# Nanobody binding to an Erysipelotrichaceae excisionase

The target is an excisionase from Erysipelotrichaceae, possibly a single domain of the full protein. Its binding site spans helices, strands and loops, and mixes charged side chains with hydrophobic ones.

Target sequence: MNTYYQDSLMEQKGGKKGTAKDLSHQIDYLIAALKGDDFVPLWQKSNLTLEEAAIYSGIGRNKLRMISDDENCKFVLWVGSKRLIKRKQFDEYIAKQYSI

Starting nanobody (VHH): QVQLVQSGGGLVQAGGSLRLSCAASVRGSSPDDMGWYRQAPGKQRELVADIELGGSTYYADSGKGRFTISRDNAKNTVYLQMNRLKPEDTAVYYCHALVVGLEVTEAWGQGTQVTVSS

The predicted pose of the binder on its target:
């Protein structure tokens, strides 16, 4: 508990520059994704990377990683050691949650 | 549909450095996820480092602090800078990519030997 509080406090004190960092990654994602003519809107994809799921949901990548590390997670799809987020199962999970 | 061509690797003394490169041959956008696995003799293949399209990275504990992954989306290329190499880093290194569109497609590079002598 105290470790999480300390980490959260440090992020909040630099954290809205953390929002600037998240925006930078999202901008870089969009620039790269839109270069091809094969772009697919995230809400049409069945599977999302962690970065895409963060953009899609507004939930931070680290939080999504923590939730999907749970051995009972129903919305993670493992491709070897790399994880993807199953969008429909993820939407169902979030709809049932009061807090995350 | 994605072909991965690796370069770099070879023999180096402990404490040395190597830079691995992997270029993706794609017709569309860059792969959504690129990274490196390695496999030492008699061991299972393990993830070393991973980088997403927007630049987010992940490092396995074995190389954290010594290895740096980066990507150049204009060239569809991922790089692994490996510093302070140890004999334990000796393995075949495989480039790996995921294209996450309407379907999920993965591709593997041909593998390159990295040998670290003491």
């Amino acid at each position: 508990m105290n470790t999480y509080y300390q980490d959260s406090l440090m992020e909040q004190k630099g954290g809205k520059k953390g929002t600037a960092k998240d925006l930078s990654h999202q901008i870089d994602y969009l620039i790269a994704a839109l270069k091809g003519d094969d772009f697919v809107p995230l809400w049409q994809k069945s599977n999302l990377t962690l970065e895409e799921a963060a953009i899609y949901s507004g939930i931070g990548r680290n939080k999504l990683r923590m939730i999907s590390d749970d051995e009972n997670c129903k919305f993670v799809l493992w491709v070897g050691s790399k994880r993807l987020i199953k969008r429909k199962q993820f939407d169902e999970y979030i709809a049932k949650q009061y807090s995350i | 549909q994605v072909q991965l061509v690796q370069s770099g690797g070879g023999l180096v003394q402990a404490g040395g450095s190597l830079r691995l490169s992997c270029a993706a041959s794609v017709r569309g956008s860059s792969p959504d996820d690129m990274g490196w696995y390695r496999q030492a003799p008699g061991k299972q293949r393990e993830l070393v480092a991973d980088i997403e399209l927007g630049g987010s990275t992940y490092y396995a504990d074995s190389g954290k602090g010594r290895f740096t992954i980066s990507r150049d989306n204009a060239k569809n290329t991922v790089y692994l800078q490996m510093n302070r190499l140890k004999p334990e880093d000796t393995a075949v290194y495989y480039c790996h990519a995921l294209v996450v569109g309407l379907e999920v497609t993965e591709a593997w590079g041909q593998g390159t030997q990295v040998t670290v002598s003491s």

All structures, and all verdicts on whether a change helps, harms or maintains binding, are computed rather than measured. Residues are numbered sequentially along each chain, not by an antibody scheme. Each step modifies the running best, which is initially the starting nanobody.

## 1. D32→G

The CDR1 change D32→G is predicted to destabilize the complex. Binder D32 lies near the like-charged target E52, and glycine removes that pairing but makes no lasting contact of its own. The pose shifts, and framework residues Y37 and L47 lose their packing against target K82 and S81, respectively. Added loop flexibility may outweigh any relief of repulsion. The starting design is kept.

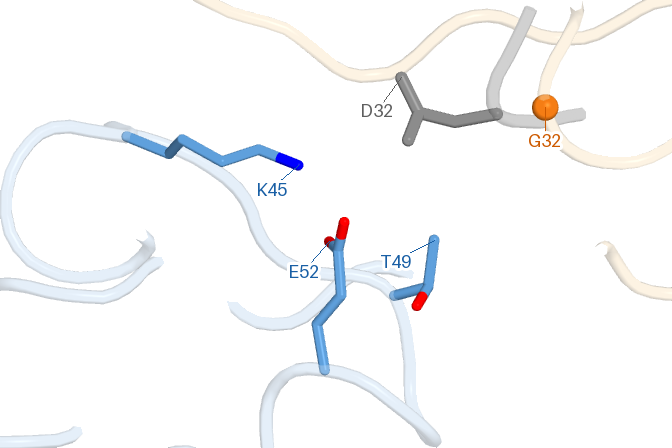
D32→G beside target K45, T49 and E52, with the old side chain in gray, the new residue in orange and the target in blue. Throughout, dashed lines are the polar contacts of just the one model drawn; the discussion ignores those that don't recur across predictions.

## 2. G28→K

For G28→K, also in CDR1, the predicted effect is positive. Glycine only grazes target G36 and D38, whereas lysine rests against D38. A long, positively charged side chain plausibly suits this acidic loop. The variant becomes the running best.

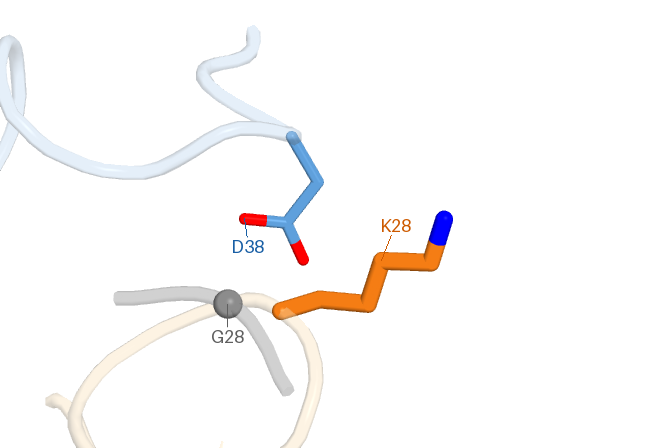
G28→K beside target D38.

## 3. D32→F, D33→A, G35→Y

Together, the CDR1 changes D32→F, D33→A and G35→Y are predicted to destabilize the complex greatly. No reliable pose emerges, so the new contacts are unknown. Previously, binder D33 formed a salt bridge with target K82, which binder G35 just brushed. Lost charge pairing and crowding near that lysine are both possible causes. The changes are dropped.

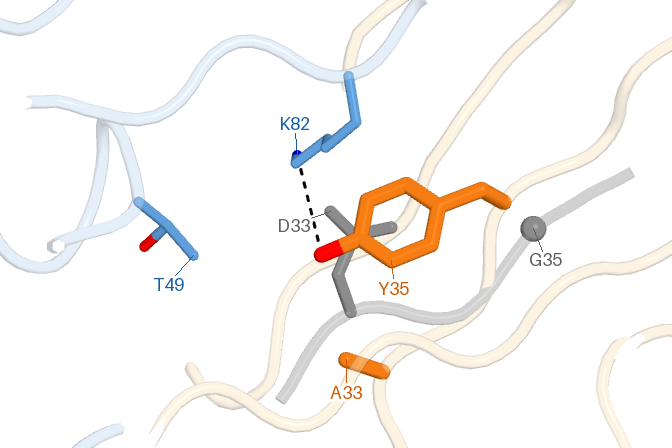
G35→Y and D33→A with target T49 and K82.

## 4. E52→T, G101→S, L102→E

Combining E52→T in CDR2 with G101→S and L102→E in CDR3 has a strongly negative predicted effect. Threonine still hydrogen-bonds to target E51, but lacks the glutamate's hydrogen bond to target T49 and its salt bridge with target R61. Binder E102 gives up the leucine's contact with target V40, while S101, like glycine, only skims target K45. Either loss could contribute, and the running best stands.

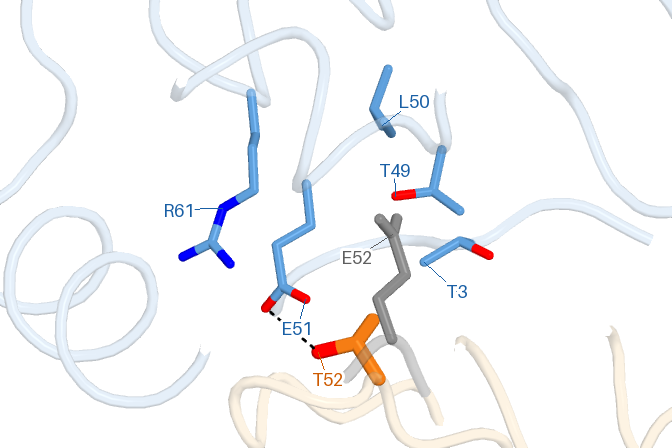
E52→T with target T49, L50, E51 and R61.

## 5. G35→Y, L102→Q, E106→K

A large destabilization is predicted for G35→Y in CDR1 with L102→Q and E106→K in CDR3. In the running best, L102 lies against target V40, while G35 and E106 lightly touch target K82 and V79, respectively. The variant cannot be placed with confidence and is discarded. It shares Y35 with step 3, which casts suspicion on that residue without isolating it.

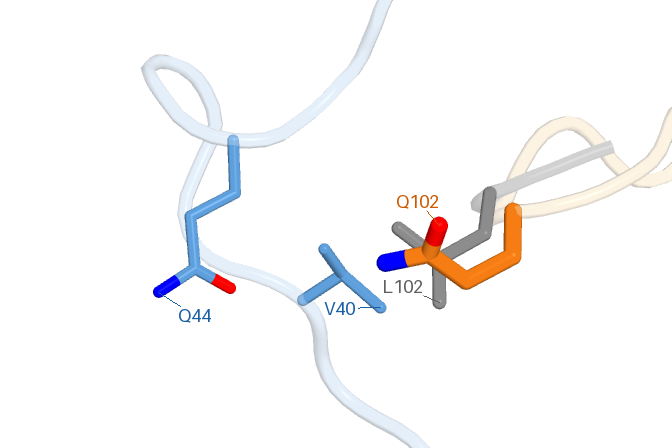
L102→Q with target V40 and Q44, the variant overlaid on the earlier design's pose.

## 6. G35→K

On its own, G35→K in CDR1 is predicted to destabilize the complex severely. Again there is no dependable pose. Glycine sits at the edge of target K82, where a lysine would add both bulk and like charge. Since the tyrosine variants also lose their pose, lack of room is the simplest shared explanation. G35 is retained.

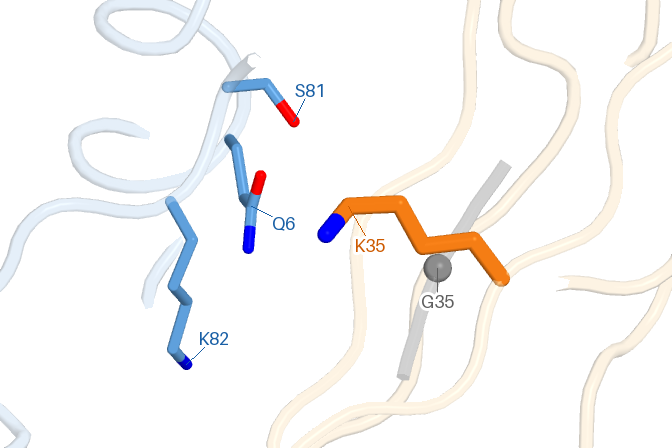
G35→K with target Q6, S81 and K82.

## 7. V100→A

The predicted effect of V100→A in CDR3 is negative. Alanine keeps the backbone hydrogen bond to target K45 and the contact with target L84, but no longer reaches target N47 or T49. The smaller side chain probably leaves this patch underfilled, and the change is not kept.

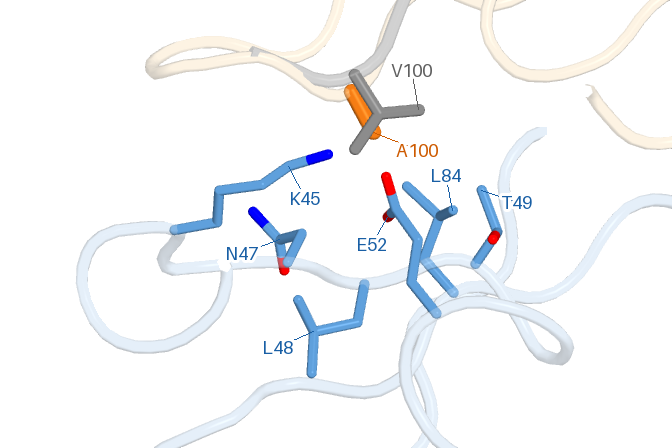
V100→A with target K45, N47, T49 and L84.

## 8. G54→K, G55→F, G101→A

G54→K and G55→F in CDR2, with G101→A in CDR3, are predicted to destabilize the complex markedly. Binder K54 lies against target E51 and I55 but loses the backbone hydrogen bond to target H25, and F55 loses its backbone bond to target E51. Binder A101 remains peripheral. Meanwhile, binder L53 leaves target Y29, A32 and A33, suggesting that the larger residues unseat the CDR2 turn. The running best is unchanged.

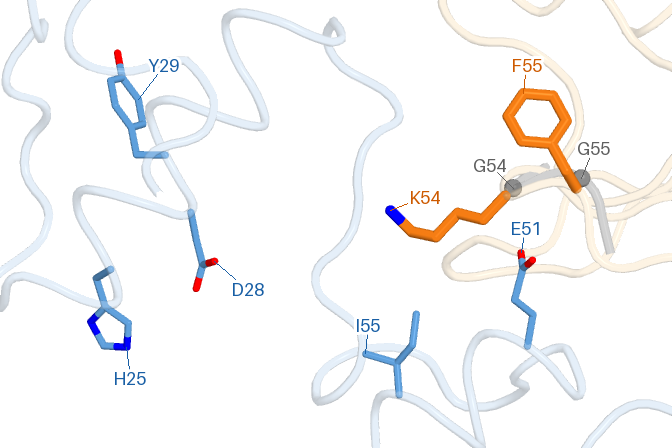
G54→K and G55→F with target H25, D28, Y29, E51 and I55.

## 9. E52→Q, S56→L, L98→G

With E52→Q and S56→L in CDR2 and L98→G in CDR3, the predicted effect is strongly negative. Beforehand, binder E52 pairs with target R61, S56 hydrogen-bonds to target E51, and L98 lies against target K82. The changes remove a charge, a hydroxyl and a hydrophobic side chain at once. No trustworthy pose is available to suggest which matters most, and none is adopted.

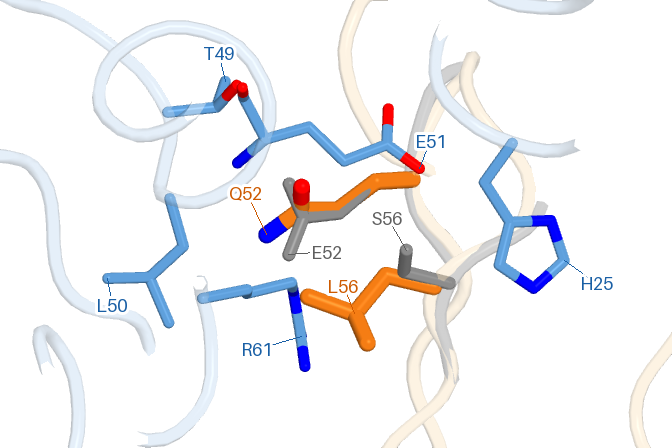
E52→Q and S56→L with target T49, E51 and R61, the variant overlaid on the earlier design's pose.

## 10. K28→G, L102→A, T105→E

K28→G in CDR1, together with L102→A and T105→E in CDR3, is predicted to destabilize the complex substantially. Glycine surrenders the packing against target D38, and alanine loses target V40. Binder position 105 has no persistent contact in either form. Reversing step 2 probably explains part of the decline, though the other changes may add to it. The running best keeps K28.

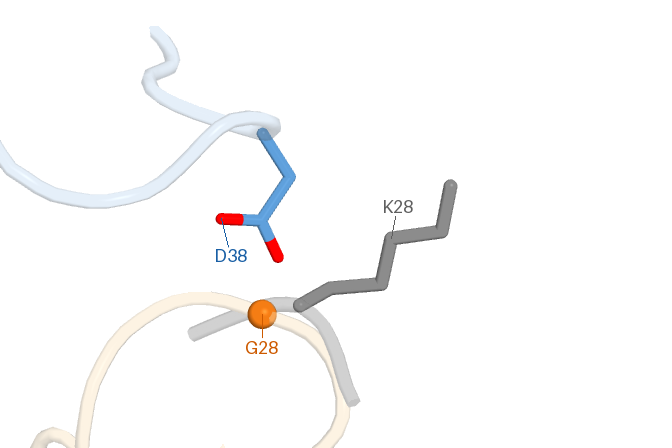
K28→G beside target D38.

## 11. G54→D, S56→L, V100→P

A negative effect is predicted for G54→D and S56→L in CDR2 with V100→P in CDR3. In a shifted pose, binder D54 trades backbone bonds to target H25 and E51 for salt bridges with target R61 and R65. Binder L56 meets target R65 but loses the hydrogen bonds to target E51. Proline loses the backbone bond to target K45, and the salt bridge from binder D33 to target K82 breaks. The new charge pairs apparently do not compensate, so the variant is set aside.

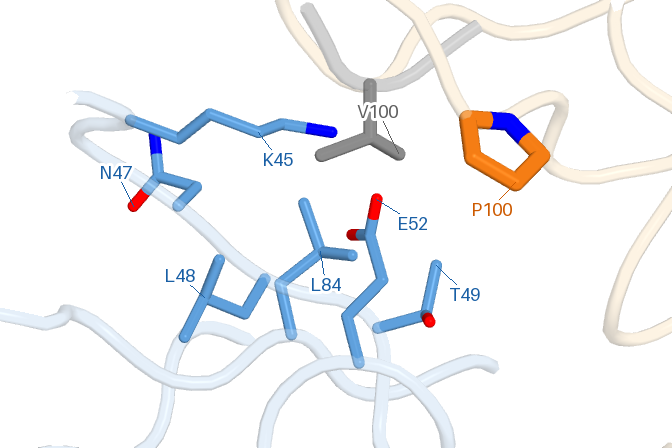
V100→P with target K45, T49, E52 and L84.

## 12. L53→T

The single CDR2 change L53→T is predicted to destabilize the complex greatly. Leucine covers a hydrophobic helical patch formed by target Y29, A32 and A33. The shorter, more polar threonine leaves it and only brushes target E51, while binder G54 loses its backbone bond to target H25. L53 thus appears to anchor the turn, and it stays.

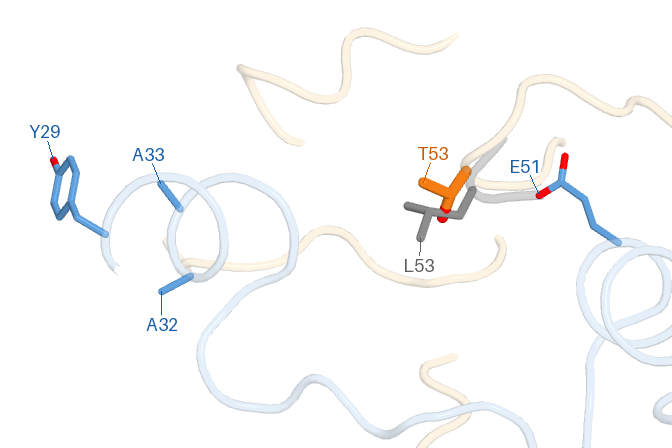
L53→T with target Y29, A32, A33 and E51.

## 13. D50→E

D50→E in CDR2 has a large negative predicted effect. Aspartate sits against target K82, and glutamate keeps that contact while forming salt bridges with target R65 and K82. Elsewhere, binder Y37 loses its hydrogen bond to the backbone of target S81, and binder G55 and S56 lose some of their hold on target E51. The extra methylene may displace its neighbours at a cost the salt bridges cannot repay. D50 is retained.

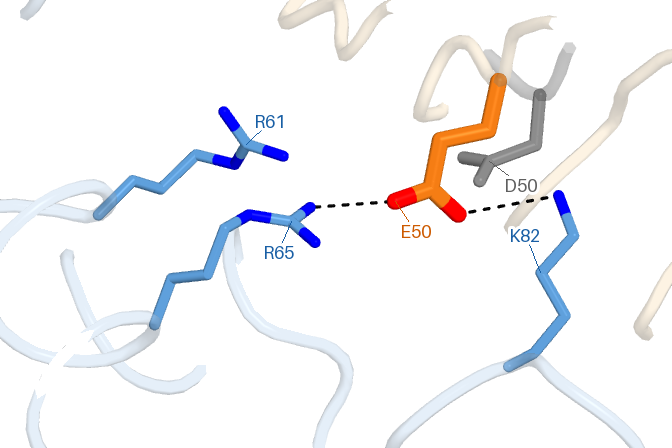
D50→E with target R61, R65 and K82.

## 14. G55→R, V100→L, V104→W

G55→R in CDR2, with V100→L and V104→W in CDR3, is predicted to stabilize the complex. Arginine keeps the backbone bond to target E51 and adds a salt bridge with target D28. Leucine preserves the backbone bond to target K45 and lies against target L48, T49 and L84. Tryptophan spreads over target L77, V79 and L84, where valine met target N47 and L84.

Binder D32 also gains a salt bridge with target K45, while binder L102 leaves target V40. Fuller coverage of the hydrophobic strands and new charge pairing could both help, but no single change can be credited. All three enter the running best.

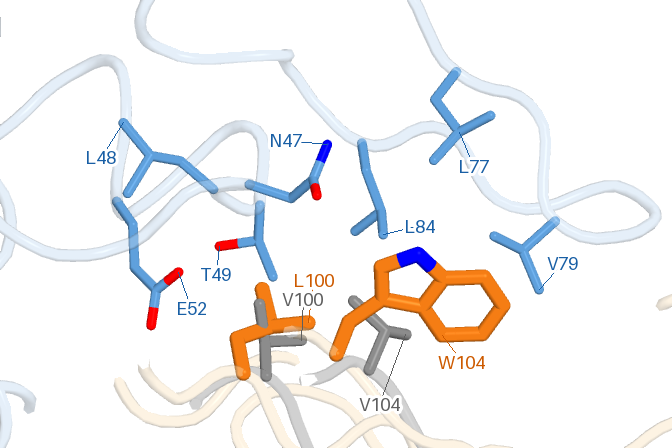
V100→L and V104→W with target L48, T49, L77, V79 and L84.

## 15. L102→A

The predicted effect of L102→A in CDR3 is roughly neutral. In the running best, leucine now rests on target Q44 and hydrogen-bonds through its backbone to target S46. Alanine loses the packing but keeps part of that bonding, suggesting that the side chain matters little in this arrangement. L102 stays in the running best.

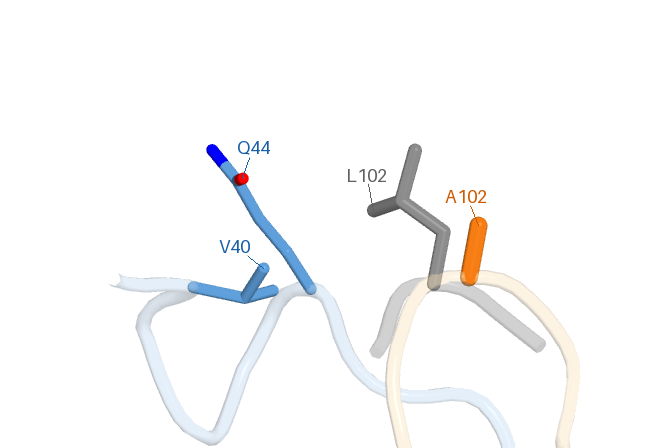
L102→A with target V40 and Q44.

## 16. G54→A, E103→I, W104→L

G54→A in CDR2, with E103→I and W104→L in CDR3, is predicted to destabilize the complex sharply. Alanine touches target H25 and Y29 but loses the glycine's backbone bonds to target H25 and E51. Binder L104 contacts target N47 and L84, leaving target L77 and V79, and binder position 103 only grazes target S46 in either form. Binder E52 also loses its salt bridge with target R61. A disturbed turn and reduced strand coverage are both plausible causes. The variant is rejected.

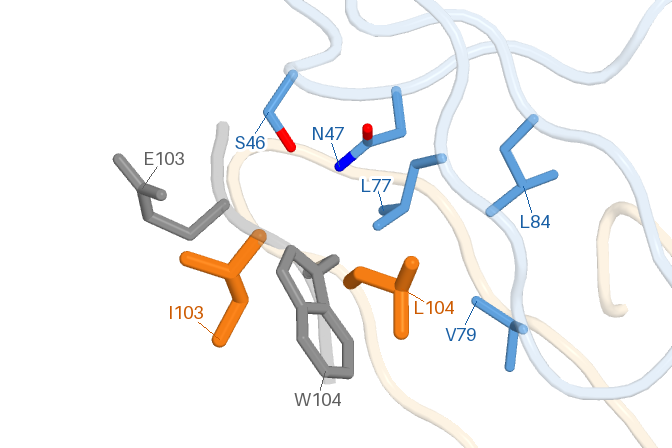
W104→L and E103→I with target S46, N47, L77, V79 and L84.

## Final design and target preferences

The overall best comes from step 14 and carries G28→K, G55→R, V100→L and V104→W. It is predicted to form a more stable complex than the starting nanobody, and its interface is modelled with confidence.

Final sequence: QVQLVQSGGGLVQAGGSLRLSCAASVRKSSPDDMGWYRQAPGKQRELVADIELGRSTYYADSGKGRFTISRDNAKNTVYLQMNRLKPEDTAVYYCHALVLGLEWTEAWGQGTQVTVSS

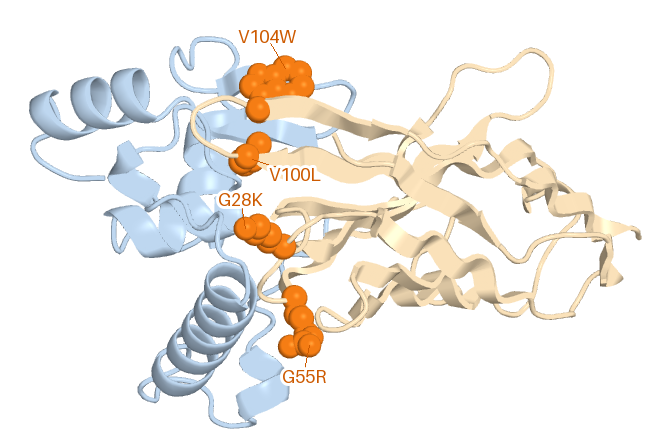
The final complex, with the target in pale blue, the binder in pale orange and side chains that differ from the start as orange spheres.

The predictions favor hydrophobic cover on both the helical and the strand side of the site. Binder L53 fills the patch at target Y29, A32 and A33, while L100 and W104 together cover target L48, L77, V79 and L84. Single changes support leucine over threonine at binder position 53 and something larger than alanine at 100. The gain with L100 and W104 is seen only alongside R55.

They also favor complementary charges. Basic K28 and R55 on the binder meet target D37 and D28, respectively, and acidic D33 and E52 on the binder pair with target K82 and R61. Binder Y37, L47, D50, H96 and L98 further surround target K82. This region appears tightly fitted, with glycine preferred at binder position 35 and aspartate at 50. Glycine at 54 and serine at 56 maintain hydrogen bonds to target E51, although both were replaced only in combination with other changes.

The predictions argue against bulk at binder position 35, glycine at 32, a longer acid at 50 and shrinking the side chains at 53 or 100, whereas position 102 tolerates alanine in the final design. Added salt bridges appear to help only when the existing packing and backbone hydrogen bonds largely survive.